Editing an antibody Fv against the YdaS antitoxin

The target was YdaS, the antitoxin of the Pseudomonas YdaST toxin-antitoxin system. All structures here were predicted, and every verdict on binding was computed from them, not measured.

Target sequence: MTFDEALKHFGSGKAIGDALGVSTSRVSQCRSSGGFSYPMQCVLEKESGGRLVASRQDVPSAESVKGAVG

Starting design: VH: EVQLVESGGGVVQPGGSLRLSCAASGFTFSDHLMHWVRQAPGKGLEWVSVISVSGRMTYYADSVKGRFSISRDDSKNSLYLQMNSLRTEDTALYYCAKEHFPPGLGRSGPTVLMDVWGQGTTVTVSS VL: QSVLTQPPSASGTPGQRVTISCSGSSSNIGSNSVNWYQQLPGTAPKLLIYSNNNRPSGVPDRFSGSKSGTSASLAISGLQSEDEADYYCAALDGGRTAVFGGGTKLTVL

This is the structural model for those sequences.
Amino acid sequence: MTFDEALKHFGSGKAIGDALGVSTSRVSQCRSSGGFSYPMQCVLEKESGGRLVASRQDVPSAESVKGAVG
Amino acid sequence: EVQLVESGGGVVQPGGSLRLSCAASGFTFSDHLMHWVRQAPGKGLEWVSVISVSGRMTYYADSVKGRFSISRDDSKNSLYLQMNSLRTEDTALYYCAKEHFPPGLGRSGPTVLMDVWGQGTTVTVSS
Amino acid sequence: QSVLTQPPSASGTPGQRVTISCSGSSSNIGSNSVNWYQQLPGTAPKLLIYSNNNRPSGVPDRFSGSKSGTSASLAISGLQSEDEADYYCAALDGGRTAVFGGGTKLTVL
Repeated sequence: MTFDEALKHFGSGKAIGDALGVSTSRVSQCRSSGGFSYPMQCVLEKESGGRLVASRQDVPSAESVKGAVG
Repeated sequence: EVQLVESGGGVVQPGGSLRLSCAASGFTFSDHLMHWVRQAPGKGLEWVSVISVSGRMTYYADSVKGRFSISRDDSKNSLYLQMNSLRTEDTALYYCAKEHFPPGLGRSGPTVLMDVWGQGTTVTVSS
Repeated sequence: QSVLTQPPSASGTPGQRVTISCSGSSSNIGSNSVNWYQQLPGTAPKLLIYSNNNRPSGVPDRFSGSKSGTSASLAISGLQSEDEADYYCAALDGGRTAVFGGGTKLTVL
């Protein structure tokens, strides 16, 4: 899931933080980084009862090597 | 065998409090969202509350917000409903229900699938 | 009042086909899957149809569901006397809370 999908589902950054068991400052870092790690998405998937779906395509691109060589 | 057994119902006066319990067995309780649903005598089903698997996310029907509190204790396989400031309109049979969690099924659209129900515990609020 | 609207009653004779409607809005049926529950007299509700049109194991194929727009329908073909029960539709409303229809009492004549 994307950050915006989680925000729509939970209603606020505080609610996302409650679902993940993390601070609102940590949630803000996820927003700035472009989303949630895959393990965080799996937590949100389970917390939402499967209404949100974890996807490796939604993991922030900052953790991937940009195709500068390809 | 999957089972849910409610208890803690009774007769109370308006403004009183009760705590309902739901004992779960036959499944991994910690993997499932859990619900309370009530049915007033001769009336239909009314959804009351849900709690997430971690217990950190809780949601309530507007009719009970601020008065009822849902909780769970996974070490005891138990779901609870704390009911405060009870009113005569809270008189009902209270069911607990297990939500099904099928992996990877976001394609059917978001759902709330209560696949196993208890037999209920009766709450009567009268003056 | 219930958020989802069902007729308060329906009836049929054995062998007939009966339908039960469920009307909602864009925040519930329009955006979310519909489930149906059967409640036999004096018993707890039982899941009958999930995700609009799927039957759990043990539910006869004469029960079927459909959804179109903000409305859903339960159909019972080959009506039998044991189908006499209350029937409820249910859906998520706004993504976080659930709602039930008001229920339909089905009488088999």

Residues are numbered sequentially along each chain, with HC marking the antibody's heavy chain and LC its light chain. In the starting model, CDR-H2 lay across helical target residues Phe10, Ala15, Asp18, Ala19 and Glu47. CDR-H1 and CDR-H3 met target Lys46 and the loop holding Gly49 and Arg51, while CDR-L3 reached Phe10 and Arg51. Each candidate was built from and compared with the incumbent, the best design so far.

1. The first edit was HC Glu99 to Lys, at a CDR-H3 residue that formed a salt bridge with target Arg51. It was predicted to be severely damaging and was dropped. No reliable complex emerged, probably because the edit removed the arginine's negative partner and put a like charge beside it.

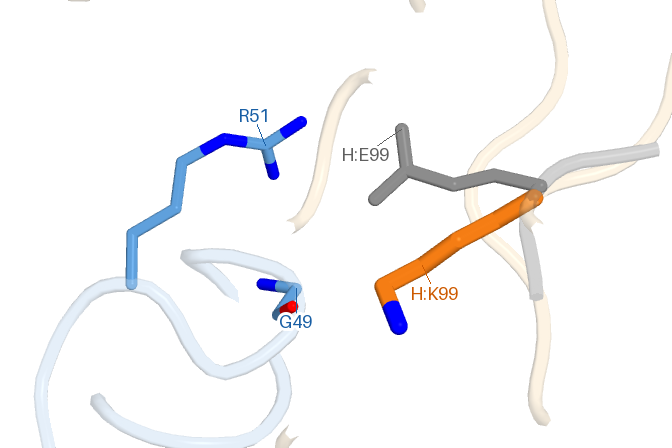
HC Glu99 to Lys is overlaid on the earlier pose near target Gly49 and Arg51, with the old side chain gray, the new orange and the target blue. The close-ups each come from a single predicted structure, whose polar contacts are dashed; the text goes by what most predictions agree on, which may be fewer bonds.

2. HC Thr111, which made a backbone hydrogen bond to target Arg51, was changed to Asn. Predicted to be advantageous, this candidate became the incumbent. Asn kept the same bond, so the contacts did not explain the gain.

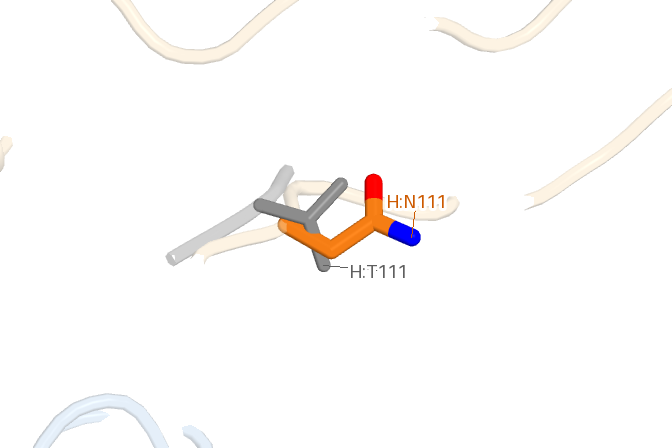
HC Thr111 to Asn is shown, with no target residue close enough to draw.

3. HC Glu99 to Gln replaced the partner of target Arg51 with a neutral residue of similar shape. The prediction was again severely damaging, and Glu stayed. The binder could not be placed with confidence, suggesting that the negative charge itself mattered.

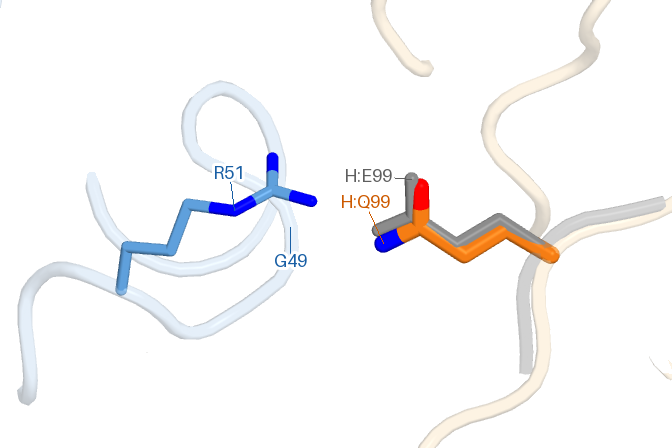
HC Glu99 to Gln is overlaid on the earlier pose near target Gly49 and Arg51.

4. This candidate paired HC Ser52 to Thr with HC Arg56 to Tyr in CDR-H2. Ser52 had hydrogen-bonded to target Glu47, and Arg56 to the backbone of target Asp18 and Ala19. The pair was predicted to be damaging and was discarded. Thr kept its bond, but Tyr merely rested against Asp18, and HC Met57 lost contact with Asp18 and Ala19. The missing backbone bonds were a plausible cause, though neither edit was tested alone.

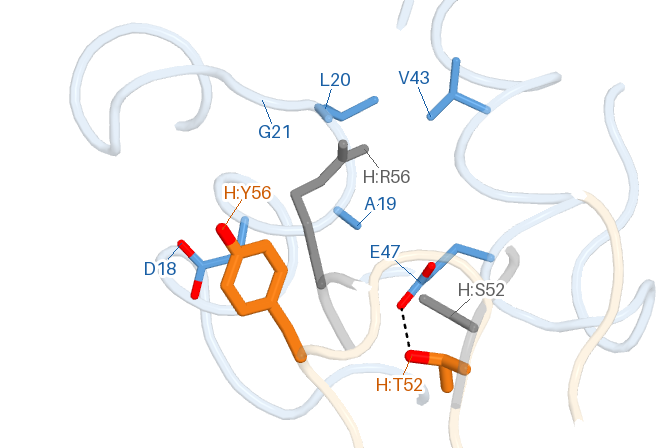
HC Ser52 to Thr and Arg56 to Tyr appear with target Asp18, Ala19, Gly21 and Glu47.

5. HC Leu33 to Tyr, Phe101 to Ala and Leu105 to Tyr came together. Leu33 had lain against target Gly49 and Phe101 against Lys46 and Gly49, while Leu105 had no lasting contact. Predicted to be severely damaging, the set was rejected. It gave no dependable pose, perhaps because it reshaped the surface covering Gly49, whose lack of a side chain allows a close fit.

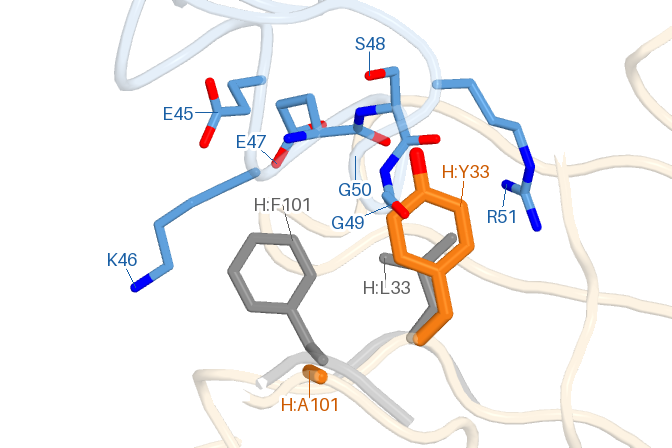
HC Leu33 to Tyr and Phe101 to Ala are overlaid on the earlier pose near target Lys46, Gly49 and Arg51.

6. HC Ser52 to Asn and Asn111 to Gly altered residues that hydrogen-bonded to target Glu47 and Arg51, respectively. The result was predicted to be severely damaging, and the incumbent stood. Asn52 still bonded to Glu47, but Gly111 only grazed Arg51, and HC Met57 drew away from target Asp18 and Ala19. Glycine's flexibility may have loosened CDR-H3, or the larger Asn may have nudged CDR-H2.

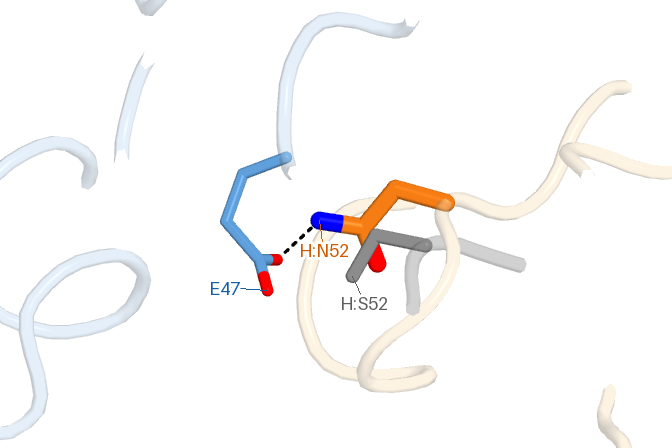
HC Ser52 to Asn is shown beside target Glu47.

7. Next came HC Ser52 to Ile, HC Arg56 to Phe and LC Arg96 to Val. The first two had bonded to target Glu47 and the Asp18–Ala19 backbone, while Arg96 skimmed target His9, Phe10 and Gly11. The combination was predicted to be severely damaging and was abandoned. Its placement was uncertain, possibly because none of these hydrophobic side chains can donate a hydrogen bond.

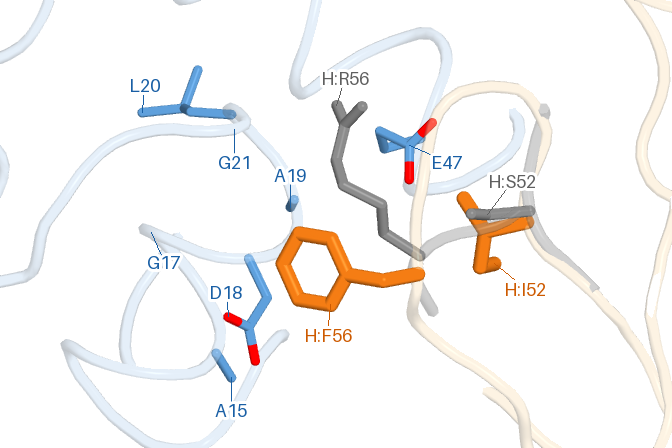
HC Ser52 to Ile and Arg56 to Phe are overlaid on the earlier pose near target Asp18, Ala19 and Glu47.

8. HC Met57 to Asn was combined with HC Leu113 to Val. Met57 had leaned on target Phe10, Asp18 and Ala19, whereas Leu113 had no regular contact. This pair was predicted to be advantageous and was carried forward. Asn57 stayed against Phe10 and Ala19 and hydrogen-bonded to the backbone of target Ala15 and Ala19, while LC Arg96 gained a bond to the target Lys8 backbone. Val113 made no steady contact, so the amide's fit to the helix backbone was the likelier, though unproven, explanation.

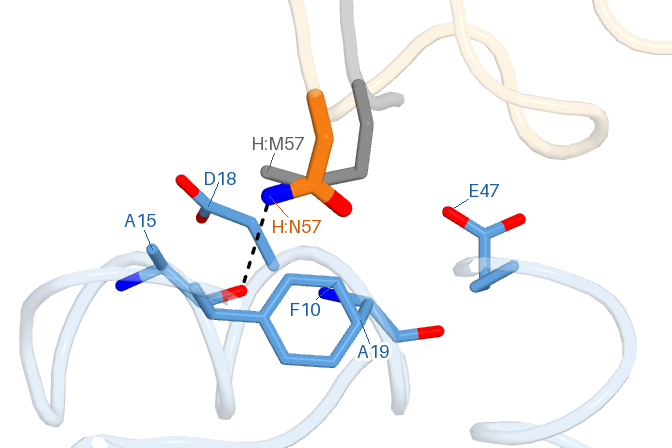
HC Met57 to Asn is shown with target Phe10, Ala15, Asp18 and Ala19.

9. The edits were HC Asp31 to Gln, Leu33 to Asp and Pro110 to Lys. Asp31 had formed a salt bridge with target Lys46, Leu33 had brushed target Lys46, Glu47, Gly49 and Arg51, and Pro110 had just reached Arg51. The prediction was severely damaging, so none was kept. No trustworthy complex formed, perhaps because Asp would sit near Glu47 and Lys near Arg51, each facing a like charge.

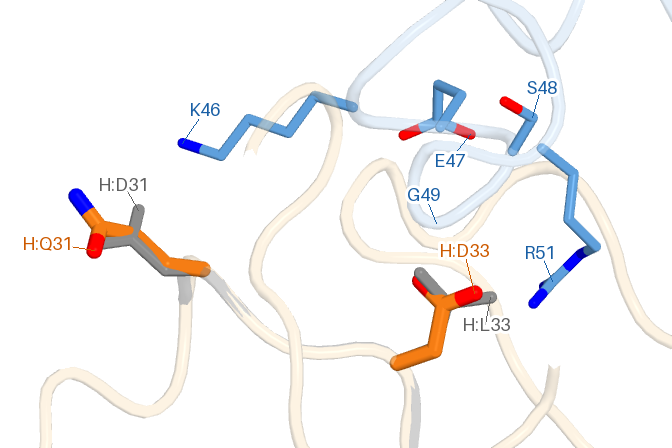
HC Asp31 to Gln and Leu33 to Asp are overlaid on the earlier pose near target Lys46, Glu47 and Arg51.

10. HC Gly104 to Ala added a methyl group at a CDR-H3 position with no stable target contact. It was predicted to be tolerated, leaving the incumbent in place. Ala likewise stayed clear of the target, which probably explained the neutral result, although HC Phe101 lost contact with target Lys46.

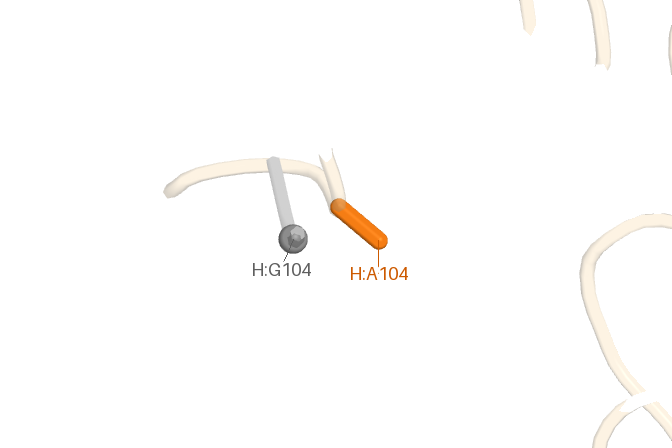
HC Gly104 to Ala is shown, with no target residue within drawing range.

11. HC Ser30 to Ile accompanied HC Glu99 to Arg. Ser30 had grazed target Lys46, and Glu99 had paired with target Arg51. Severely damaging in the prediction, the candidate was set aside. Its pose could not be settled, and the earlier Glu99 edits suggested that losing the salt bridge was sufficient cause.

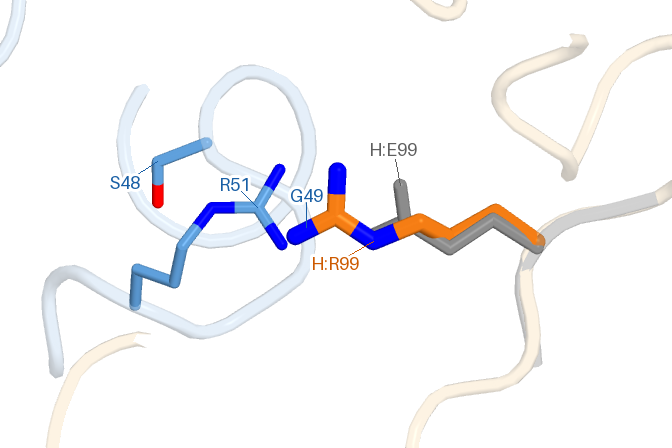
HC Glu99 to Arg is overlaid on the earlier pose near target Gly49 and Arg51.

12. HC Tyr59 to Asn and Val112 to Ala shrank residues lightly touching target Phe10 and Arg51, respectively. These edits were predicted to be damaging and were not retained. Asn59 lost touch with the target, and Ala112 still brushed Arg51, but HC Asn111 lost its backbone bond to that arginine. Such peripheral residues may help position their neighbors.

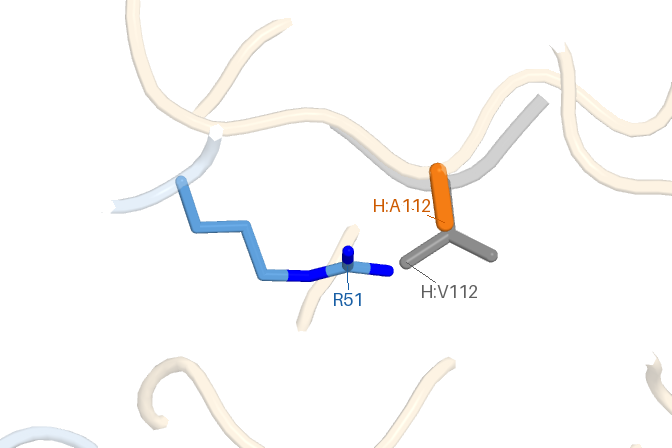
HC Val112 to Ala is shown beside target Arg51.

13. HC Ser54, which hydrogen-bonded to target Glu47 through both backbone and side chain, became Arg. The edit was predicted to be severely damaging, and Ser remained. No convincing pose was found. Although Arg complements glutamate in charge, it was probably too long to reproduce serine's close bonding.

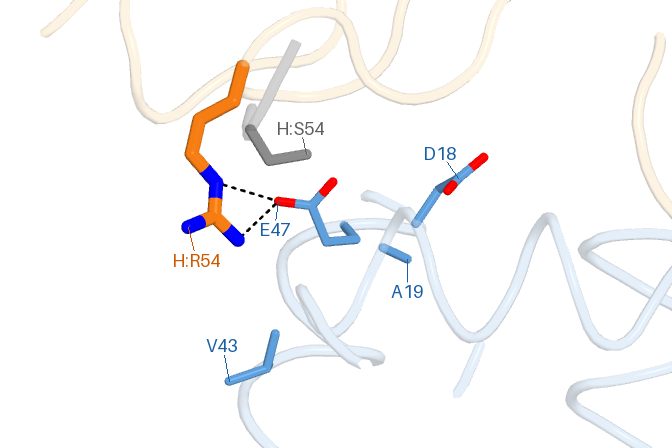
HC Ser54 to Arg is shown with target Asp18, Ala19, Val43 and Glu47.

14. This candidate joined HC Asp31 to Lys, HC Arg107 to Lys and LC Gly95 to Asp. Asp31 had the salt bridge to target Lys46, Arg107 skimmed target Gly50, Arg51 and Val53, and Gly95 grazed target His9. Together they were predicted to be advantageous, giving a new incumbent. Neither new lysine held a target contact, but Asp95 settled against target Lys8 and His9 and formed a salt bridge with Lys8. That foothold may have outweighed the lost Lys46 bridge, though no edit was isolated.

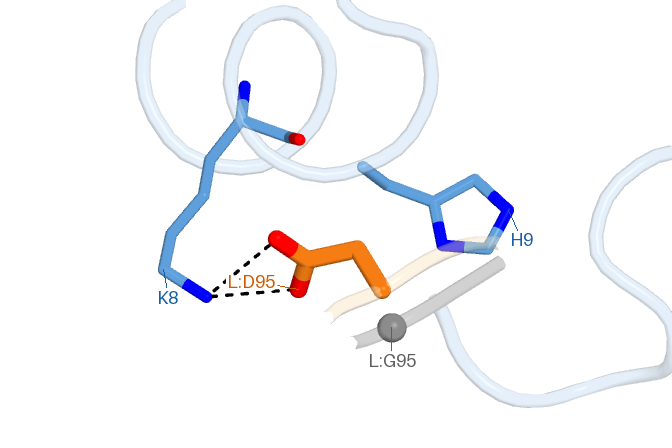
LC Gly95 to Asp is shown with target Lys8 and His9.

15. HC Ser52 to Trp put a large ring in place of the hydroxyl bonded to target Glu47. This was predicted to be severely damaging and was rejected. Trp touched target His9, Phe10, Glu47, Ser48 and Arg51, but the Glu47 bond vanished and HC Asn57 let go of target Ala19. Its bulk probably pried CDR-H2 out of position.

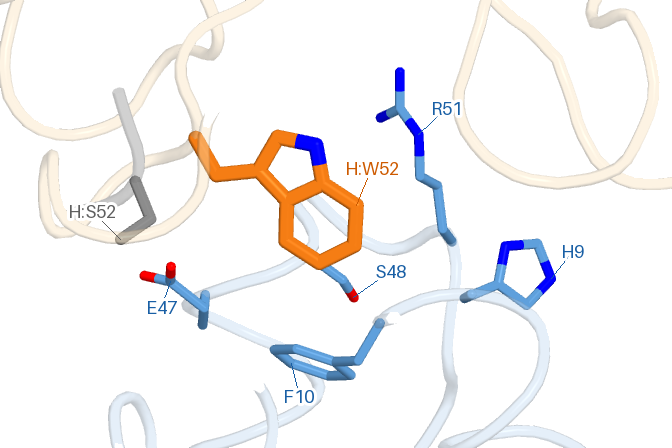
HC Ser52 to Trp is shown among target His9, Phe10, Glu47, Ser48 and Arg51.

16. HC Leu33 to Pro, HC Phe101 to Leu and LC Leu92 to Gly were made together. Phe101 had covered target Lys46 and Gly49, Leu33 had brushed the same region, and Leu92 had grazed target Arg51. The prediction was severely damaging, and the incumbent held. The binder shifted, Leu101 retained only Gly49, Pro33 scarcely reached it and Gly92 lost contact. HC Pro103 and Pro110 also left target Gly50 and Arg51, suggesting that the smaller residues together supported this loop less well.

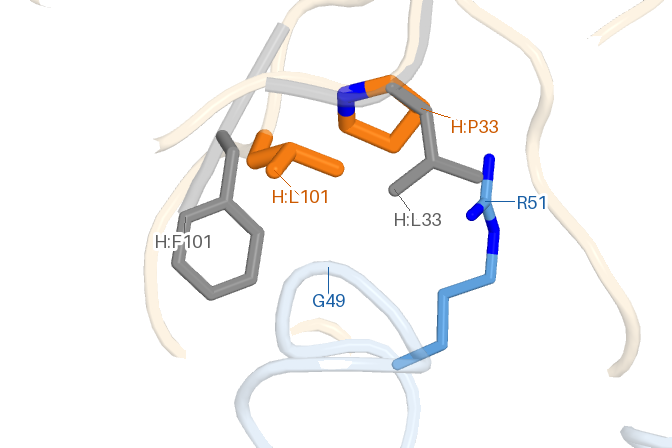
HC Leu33 to Pro and Phe101 to Leu appear near target Gly49 and Arg51, with the old binder overlaid on the new pose.

Candidate 14 was the best overall, with a confidently modelled interface and predicted binding far better than the start's. It carried HC Asp31 to Lys, Met57 to Asn, Arg107 to Lys, Thr111 to Asn and Leu113 to Val, plus LC Gly95 to Asp.

Final design: VH: EVQLVESGGGVVQPGGSLRLSCAASGFTFSKHLMHWVRQAPGKGLEWVSVISVSGRNTYYADSVKGRFSISRDDSKNSLYLQMNSLRTEDTALYYCAKEHFPPGLGKSGPNVVMDVWGQGTTVTVSS VL: QSVLTQPPSASGTPGQRVTISCSGSSSNIGSNSVNWYQQLPGTAPKLLIYSNNNRPSGVPDRFSGSKSGTSASLAISGLQSEDEADYYCAALDGDRTAVFGGGTKLTVL

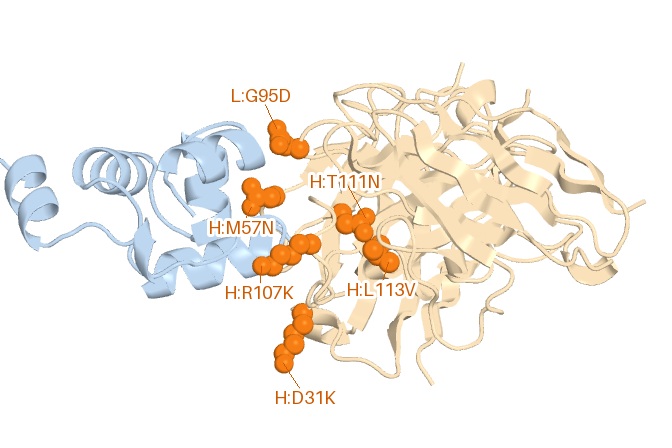
The final complex has the target in pale blue, the binder in pale orange and side chains differing from the start as orange spheres.

Against this target, the predictions favored a negative charge at HC 99 to meet target Arg51, supported by the backbone bond from HC Asn111. At target Glu47, they favored small hydroxyl side chains at HC 52 and 54. Hydrogen-bond donors at HC Arg56 and Asn57 suited the target backbone at Ala15, Asp18 and Ala19, and the ring of HC Phe101 suited target Lys46 and Gly49. LC Asp95 and Arg96 engaged target Lys8 through Phe10. The case for most of these rested on combined edits, with the firmest evidence at HC 52, 54 and 99. The salt bridge to target Lys46 appeared dispensable, at least in the final design. The predictions argued against neutralizing or reversing HC Glu99, adding bulk beside target Glu47, and stripping away the residues that supported the target's Gly49–Arg51 loop.